Editing a minibinder against a Methylobacterium MucR regulator

The target was a MucR family transcriptional regulator from Methylobacterium, or possibly one domain of it.

Target sequence: MASELTLMTADIIALYLINNACSTQELPELIRSVHSALEDIERTSKPVEVQEAPPVPIETTVTPDYIISLEDGKPYKTLGRHLHTRGLTPEQYRRKWGLPPDYPMIAPTYAAERAALAKRGGFGRKAAADVQPAPNEAE

Starting binder sequence: SEELRRRARELIKEIISLFKQRDRLWERFGEIARERRRRGKGGYPSSKIRKEYISRRRELEERLRKALEQLREVREEMEREAKQ

Backbone model:
């Protein structure tokens, strides 16, 4: 199963490179892009009834305190572990449900609390270590 | 044959182009969603914008499926010719 997608990826890349230049830095990205797209196409060709309806309207899934998973309709503060146990990366989840690339994986209030804690700790540490984003510019 | 090899090259070029168009469409969808969110204060993509993105994505994916199937057919024919 995985070897089929890998073989197809290799075939497409090999045939492409016969007549197209690709730098050594671009090649890993091209390989990754082709393989990822083939996985997505195979996944969406399964009888996934996305068009039949998500369990809730997508516009309502992000609330301050939780994100409703479109996979089971249940609330979570973070989606990462939930998606991992279901075999989905955040990117695959976003693509599956037609969500934008920046759709959150962490509930906004929880993300804000983490940012506020990091800012307070980092602000104090930065002031001690840096002095400076600049004493007068920082203020 | 040379015609089959030419056809395979054209299909591969089309397939790679479609992958890149699909990636660009998603990036564009993200840009539109961010701009509207900035103006609308929270929430995530409007149903209209999302449906348009999904429709355009489905069109690209259908073209991609067709091109991949055509490539498979060309490869099978090339294998038959090689055995003759």
């Amino acid at each position: 199963m995985a070897s089929e997608l890998t073989l197809m990826t290799a075939d497409i890349i090999a045939l492409y490179l016969i007549n197209n230049a690709c730098s050594t830095q671009e090649l890993p990205e091209l390989i990754r892009s082709v393989h990822s797209a083939l996985e997505d196409i195979e996944r969406t060709s399964k009888p996934v009834e996305v068009q039949e309806a998500p369990p809730v309207p997508i516009e309502t899934t992000v609330t301050p305190d939780y994100i409703i998973s479109l996979e089971d309709g249940k609330p979570y503060k973070t989606l990462g572990r939930h998606l991992h146990t279901r075999g989905l990366t955040p990117e695959q989840y976003r693509r599956k449900w037609g969500l934008p690339p920046d759709y959150p994986m962490i509930a906004p209030t929880y993300a804000a609390e983490r940012a506020a804690l990091a800012k307070r700790g980092g602000f104090g540490r930065k002031a001690a270590a840096d002095v400076q984003p600049a004493p007068n510019e920082a203020e | 044959s040379e015609e089959l090899r030419r056809r395979a090259r054209e299909l591969i070029k089309e397939i790679i182009s479609l992958f890149k168009q699909r990636d660009r469409l998603w990036e564009r969808f993200g840009e539109i969603a961010r701009e509207r969110r900035r103006r609308g204060k929270g929430g995530y993509p409007s149903s209209k914008i999302r449906k348009e993105y999904i429709s355009r994505r489905r069109e690209l994916e259908e073209r991609l499926r067709k091109a991949l199937e055509q490539l498979r057919e060309v490869r099978e024919e090339m294998e038959r010719e090689a055995k003759q």

All structures and binding changes described here were predicted by computer, and none was measured in the lab.

Each trial edited the best design so far, called the parent. The first combined F19Y and Y44I. Phe19, in the binder's first helix, lay against the target's Val34, Ala37 and Leu38, while Tyr44, in the binder's loop, touched target Val62, Tyr103 and Pro104. The variant ranked far worse and was dropped. It could not be placed reliably on the target, so its contacts offered no explanation.

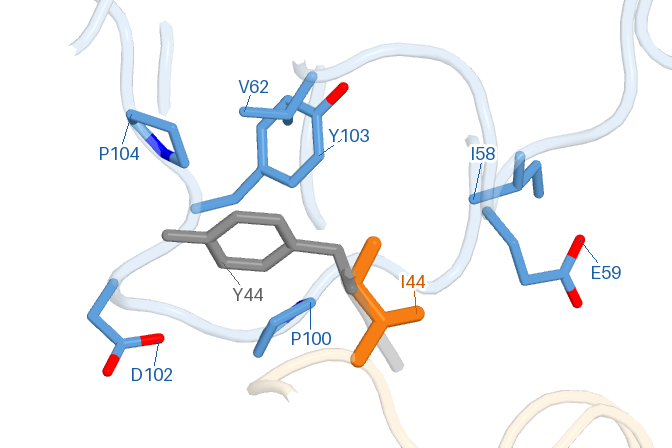
Y44I near target Val62, Tyr103 and Pro104, with the old side chain in gray, the new one in orange and target residues in blue. The close-ups each come from a single predicted structure, whose polar contacts are dashed; the text counts only contacts that most of the models share.

The second trial made I12S and K13D in the first helix. Binder Ile12 rested on the target's Ile12, Leu15 and Tyr16, whereas Lys13 had no lasting contact. Predicted binding was improved, and both edits were carried forward. Ser12 only grazed target Tyr16 and Asp13 found no steady partner, but binder Leu71 now reached target Leu15. The smaller serine may have let the helices settle differently, although neither edit was tested alone.

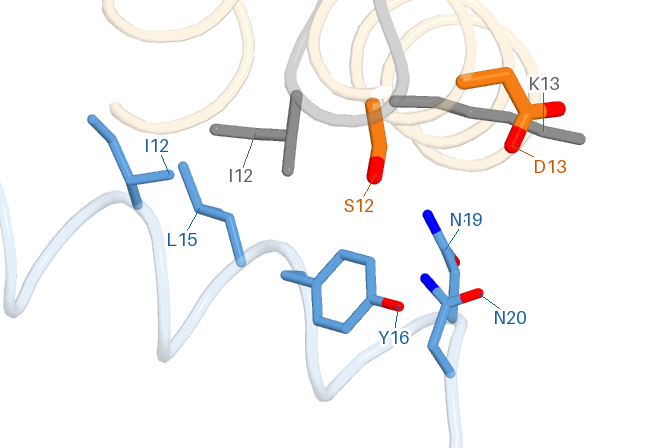
I12S and K13D beside target Ile12, Leu15, Tyr16, Asn19 and Asn20.

Next, F29Y was paired with Y44I. Phe29, in the first helix, covered the target loop at Gly98, Leu99 and Pro100, and Tyr44 still met target Val62, Tyr103 and Pro104. This pair underperformed the parent in silico. Tyr29 formed a hydrogen bond to the backbone of target Gly98, and Ile44 touched target Ile58 and Pro100. However, binder Asp23 lost its salt bridge to target Arg95, and binder Trp26 and Arg50 lost backbone hydrogen bonds to target Leu99 and Trp97, respectively. Those losses probably outweighed the gains.

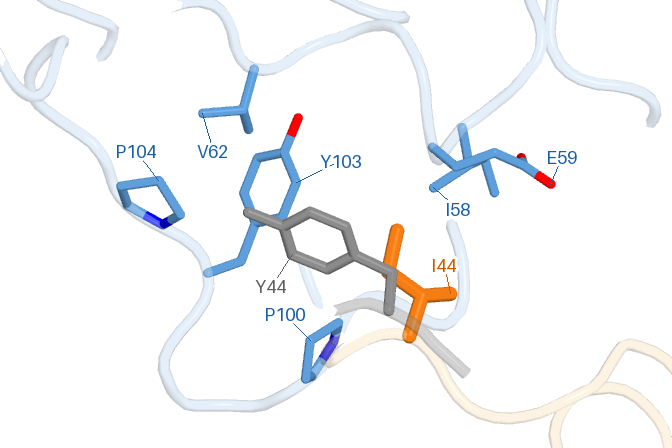
Y44I among target Ile58, Val62, Pro100, Tyr103 and Pro104.

The fourth trial placed R57W and L68F in the second helix, where Arg57 hydrogen-bonded to the backbone of target Arg95 and Leu68 touched target Leu38. Predicted binding was weaker, so the parent stayed. Trp57 leaned on Arg95 without that hydrogen bond, and Phe68 spanned target Leu38 and Ile41. The salt bridges from binder Arg22 and Asp23 to target Asp40 and Arg95 disappeared, suggesting that the rings were accommodated at the expense of polar pairing.

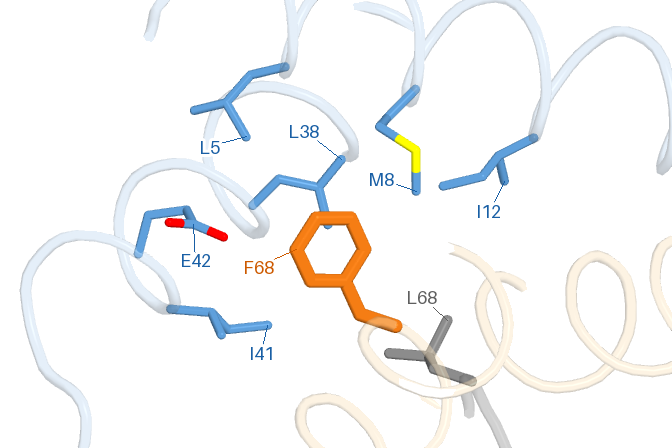
L68F with target Met8, Ile12, Leu38 and Ile41.

A8T and W26Y followed, both in the first helix. Ala8 had no regular partner. Trp26 nestled among target Glu91, Arg94, Arg95, Pro100 and Pro101 and hydrogen-bonded to the backbone of Leu99. The edits were expected to reduce affinity and were not kept. Thr8 gained contact with target Leu15, and Tyr26 preserved the hydrogen bond but no longer reached Glu91 or Arg94. A single ring probably filled this site less fully than tryptophan's fused rings.

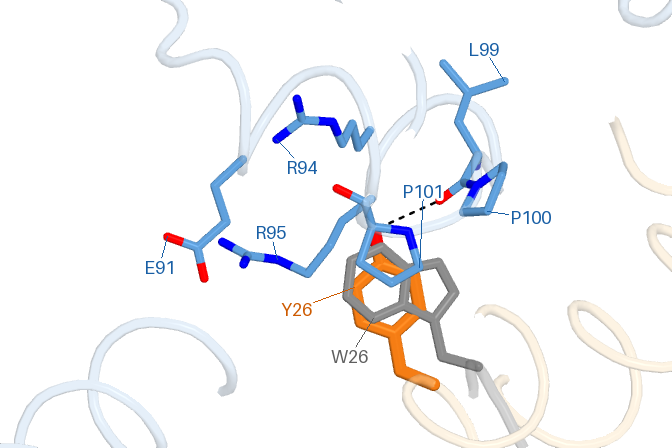
W26Y amid target Glu91, Arg94, Arg95, Leu99, Pro100 and Pro101.

The sixth trial combined A8I with D23F, replacing the unengaged Ala8 and the first-helix aspartate that paired with target Arg95. It ranked far worse than the parent, and no dependable binding arrangement emerged. Phenylalanine cannot offset an arginine's charge, which is a plausible cause, but A8I could also have contributed.

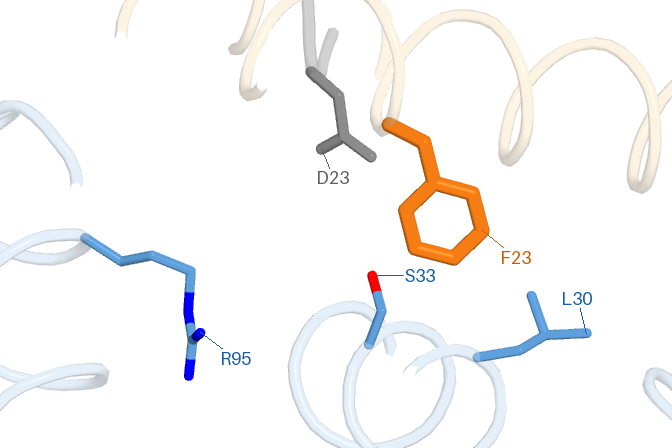
D23F near target Leu30, Ser33 and Arg95.

R37P and R50E then replaced two binder arginines. Arg37, late in the first helix, formed a salt bridge with target Asp102. Arg50, in the second helix, lay against target Ile58 and hydrogen-bonded to the backbone of Trp97 and Gly98. Predicted binding was greatly reduced, and the parent was retained. The binder shifted, leaving Pro37 without steady contact and Glu50 just brushing Ile58. Proline tends to disrupt helices, and glutamate's charged side chain cannot donate hydrogen bonds to backbone carbonyls, so either edit could have done harm.

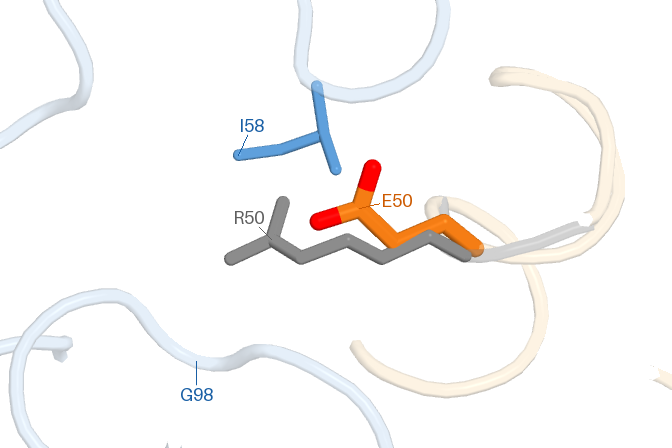
R50E near target Ile58 and Gly98, with the parent overlaid on the new pose.

In the eighth trial, W26E replaced the ring lodged between target Arg95 and Pro100, and R50I replaced the arginine bonded to target Trp97 and Gly98. The variant underperformed by a wide margin in silico and was discarded. The binder moved again, with Glu26 holding no stable contact and Ile50 touching target Glu59. New packing elsewhere apparently could not make up for releasing the target's loop at both positions.

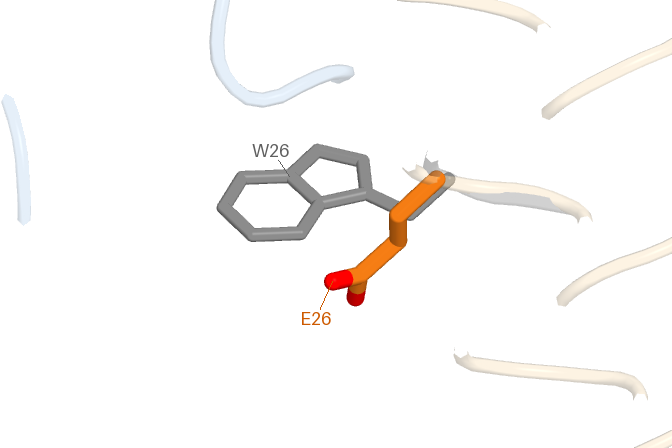
W26E with the parent overlaid on the new pose and no target residue close enough to draw.

The ninth trial introduced G30W and E61K. Gly30, in the first helix, lightly touched target Pro100 and Pro101. Glu61, in the second, contacted target Ile41 and hydrogen-bonded to Thr44. The pair ranked far worse, leaving the parent in place. With no trustworthy model of the complex, the cause remained uncertain, though tryptophan may have been too bulky beside the prolines, or the charge reversal unfavorable.

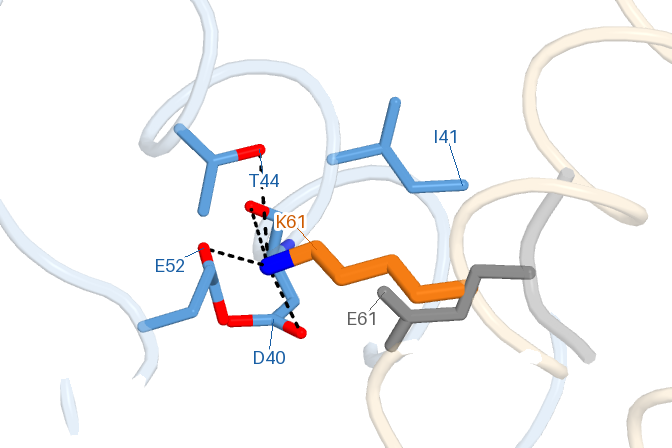
E61K beside target Asp40, Ile41, Thr44 and Glu52.

W26E returned, now with R75M. Trp26 occupied its site between the target's helix and loop, while Arg75, late in the second helix, only skimmed target Leu15. Predicted binding was reduced, and neither edit was adopted. Met75 touched target Asp11, but Glu26 kept just a faint contact with target Pro101. As with tyrosine, the smaller residue probably left the tryptophan's site underfilled, even though target arginines lay nearby to complement its charge.

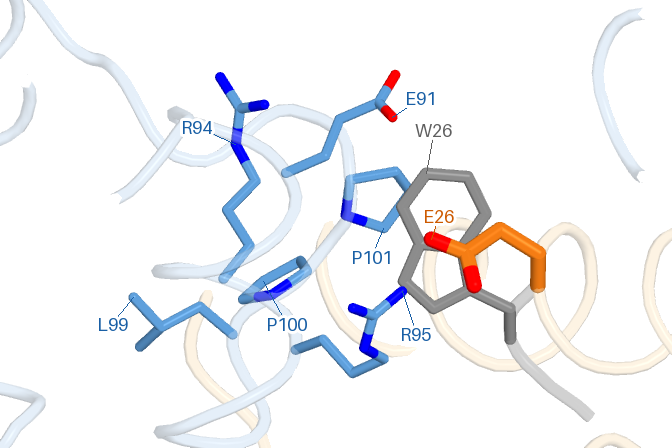
W26E with target Glu91, Arg94, Arg95, Pro100 and Pro101.

The eleventh trial made R50M and E61I in the second helix. Arg50 bonded to the target backbone at Trp97 and Gly98, and Glu61 to target Thr44. Predicted binding was much weaker than the parent's. Met50 packed against target Ile58, Glu59 and Tyr103, and Ile61 against target Ile41, but the hydrogen bonds were gone. Binder Trp26 also lost contact with target Glu91 and Arg94. Nonpolar contact seemed a poor substitute for directional bonds that may have held the binder in register.

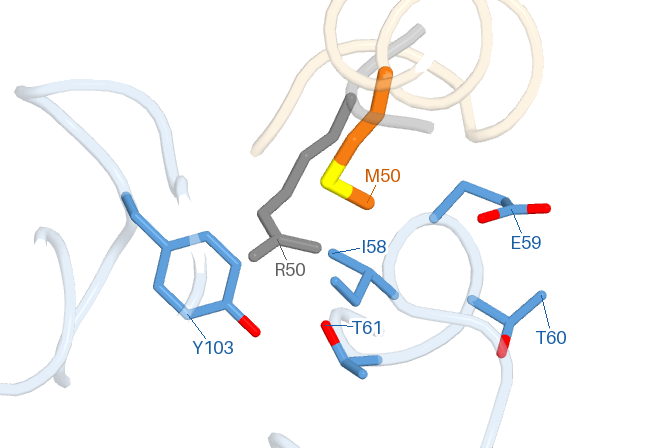
R50M near target Ile58, Glu59 and Tyr103, with the parent superimposed on the new pose.

R50I was next combined with R65Y, again replacing the arginine bonded to target Trp97 and Gly98, along with a second-helix arginine lying on target Ile41 and Ser45. These edits were expected to reduce affinity sharply and were set aside. Ile50 touched target Ile58, Glu59, Val62, Pro100 and Tyr103, while Tyr65 retained only Ser45. The binder shifted, and its Asp23 and Trp26 both let go of target Arg95. Even broad packing at position 50 apparently could not replace the backbone bonds.

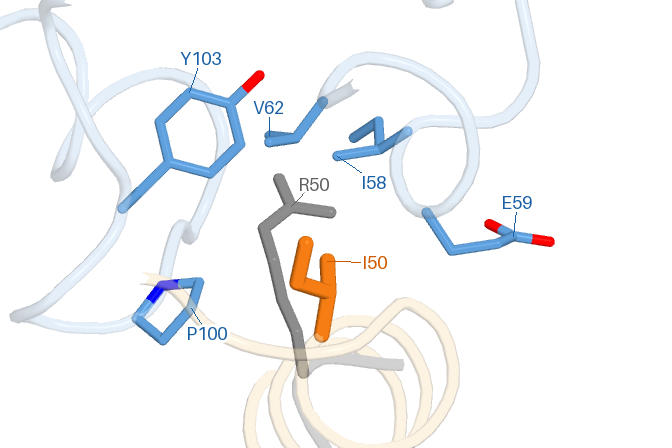
R50I among target Ile58, Glu59, Val62, Pro100 and Tyr103, with the parent overlaid on the new pose.

The thirteenth trial paired A33G with Y44I. Ala33, in the first helix, touched target Pro100, and Tyr44 met target Val62, Tyr103 and Pro104. The design ranked worse and was not retained. Gly33 made no steady contact, Ile44 settled on Pro100 and Tyr103, and binder Trp26 and Arg50 lost their bonds to target Leu99 and Trp97. The same bonds had broken in the third trial, pointing toward the shared Y44I, although glycine may also have loosened the helix.

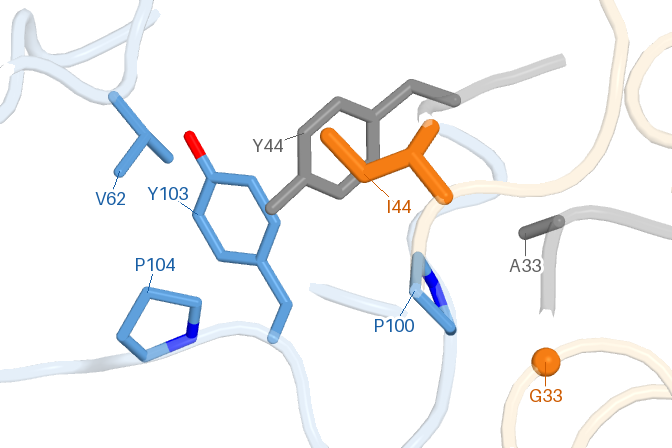
Y44I and A33G beside target Val62, Pro100, Tyr103 and Pro104.

F19R and R65A both faced one target helix, where binder Phe19 touched Val34 and Ala37 and binder Arg65 touched Ile41 and Ser45. In silico, the variant greatly underperformed the parent and had no reliable placement. Burying a charge against nonpolar residues was a likely cost, but it could not be separated from the loss of Arg65.

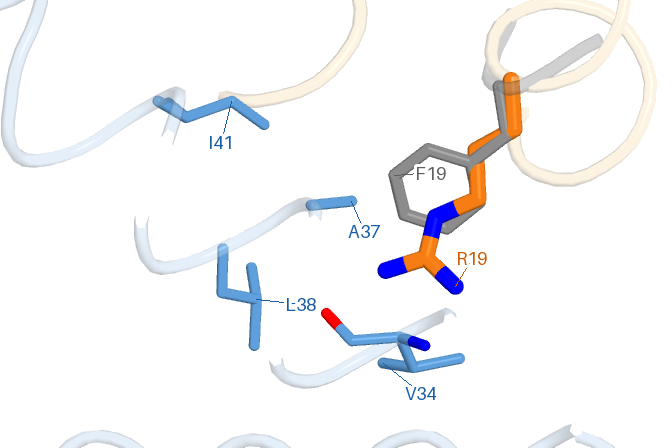
F19R near target Val34, Ala37, Leu38 and Ile41, with the variant overlaid on the parent's pose.

The fifteenth trial joined F29Y to I54L. Phe29 lay across target Gly98, Leu99 and Pro100, and Ile54, in the second helix, just reached Gly98. The variant outperformed the parent in silico and took its place. Tyr29 kept the ring's packing and added a hydrogen bond to the Gly98 backbone, while Leu54 remained marginal. Binder Tyr44 gained a backbone-to-backbone bond with target Glu59 and a hydrogen bond to target Asp102, which lost its salt bridge to binder Arg37. The new hydroxyl plausibly helped, and the third trial's setback may have come from Y44I, but a role for I54L was not excluded.

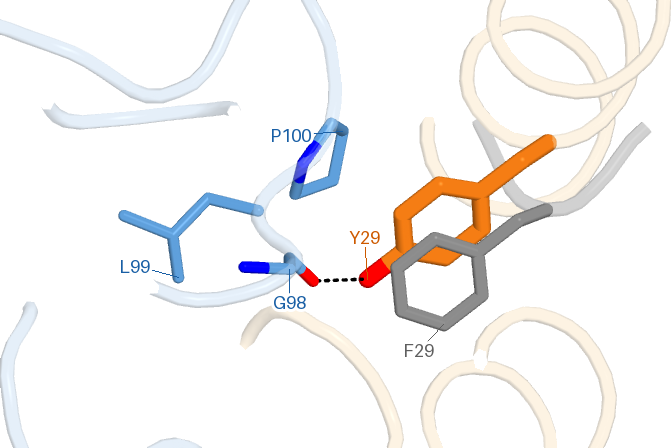
F29Y against target Gly98, Leu99 and Pro100.

On this parent came R34K and R50V. Arg34, in the first helix, formed a salt bridge with target Asp102, and Arg50 still engaged target Ile58, Trp97 and Gly98. Predicted binding was far weaker, so both edits were dropped. Lys34 scarcely reached Asp102, which paired with binder Arg37 instead. Val50 touched Ile58 but made no backbone bonds, a loss shared by every replacement of Arg50 and probably the main cost.

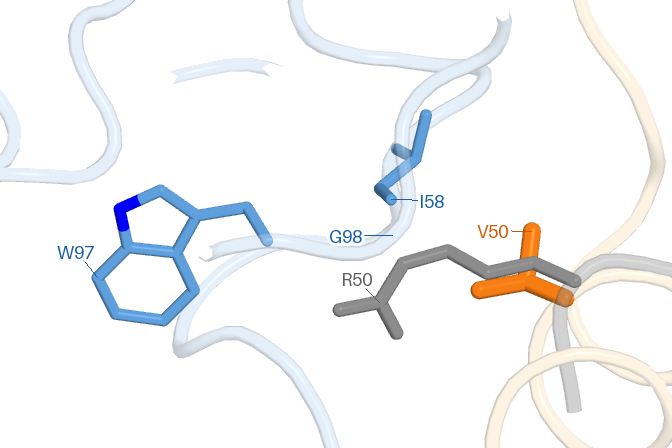
R50V with target Ile58, Trp97 and Gly98.

The seventeenth trial made F19V and R75K. Binder Phe19 rested on target Val34, Ala37 and Leu38, and binder Arg75 now formed a salt bridge with target Asp11. The pair was expected to enhance affinity and was kept. Val19 contacted target Ser33, Val34 and Ala37, Lys75 preserved the salt bridge, and binder Arg22 gained a hydrogen bond to target Ser36. Compact, nonpolar valine may have suited this helix face better than the larger residues tried, though its effect was not isolated. The gain came despite like charges approaching, with binder Arg57 near target Arg43 and binder Glu61 near target Asp40.

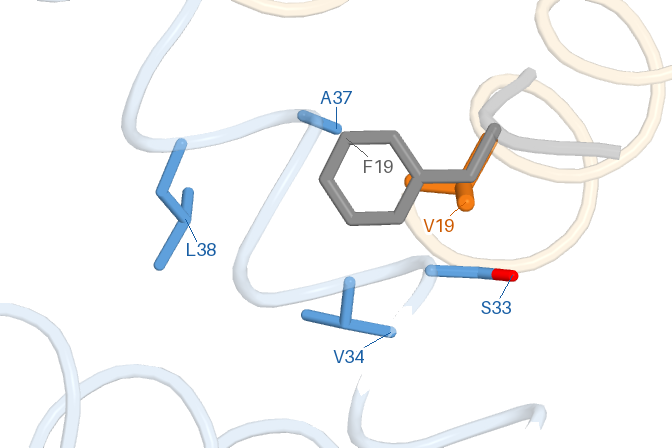
F19V beside target Ser33, Val34, Ala37 and Leu38.

This design, carrying I12S, K13D, F19V, F29Y, I54L and R75K, was the best overall. It ranked far better than the start, and its interface was predicted with confidence.

Final binder sequence: SEELRRRARELSDEIISLVKQRDRLWERYGEIARERRRRGKGGYPSSKIRKEYLSRRRELEERLRKALEQLREVKEEMEREAKQ

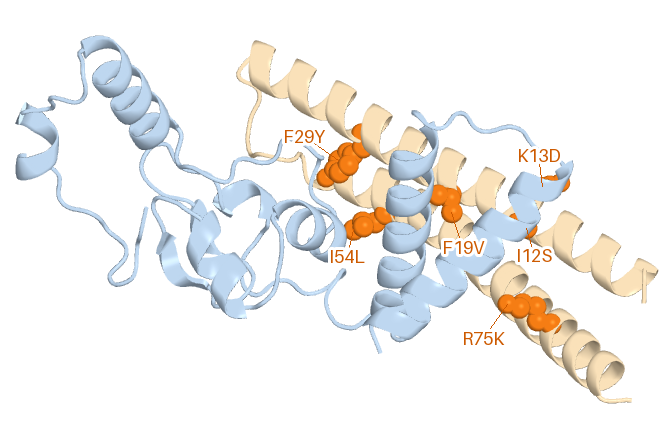
The whole final complex, with the target in pale blue, the binder in pale orange and side chains that differ from the start as orange spheres.

Against this target, the predictions favored a binder that gripped the stretch from target Arg95 to Pro104 through both packing and backbone hydrogen bonds. On the binder, that meant a large aromatic Trp26, a ring with a hydrogen-bond donor at Tyr29, and Arg50 and Arg57 reaching the target backbone, supported by a small Ala33 and an aromatic Tyr44. Along the target's helices, they favored a compact nonpolar residue at binder position 19 and hydrophobic packing from Ile16, Leu68 and Leu71. In the final model, the small polar binder residues Ser12 and Asp13 added hydrogen bonds, the former to the backbone of target Ile12 and Tyr16 and the latter to target Asn20. Complementary charges completed the interface, with binder Arg22, Asp23, Arg34 and Lys75 facing target Asp40, Arg95, Asp102 and Asp11, respectively.

Because edits came in pairs, the firmest warnings were the repeated ones: every design that replaced binder Trp26, Tyr44 or Arg50 ranked worse. More tentatively, the predictions disfavored large polar or charged residues at position 19, bulk at 23 or 30, proline within the first helix, and trading hydrogen bonds to the target backbone for extra nonpolar contact.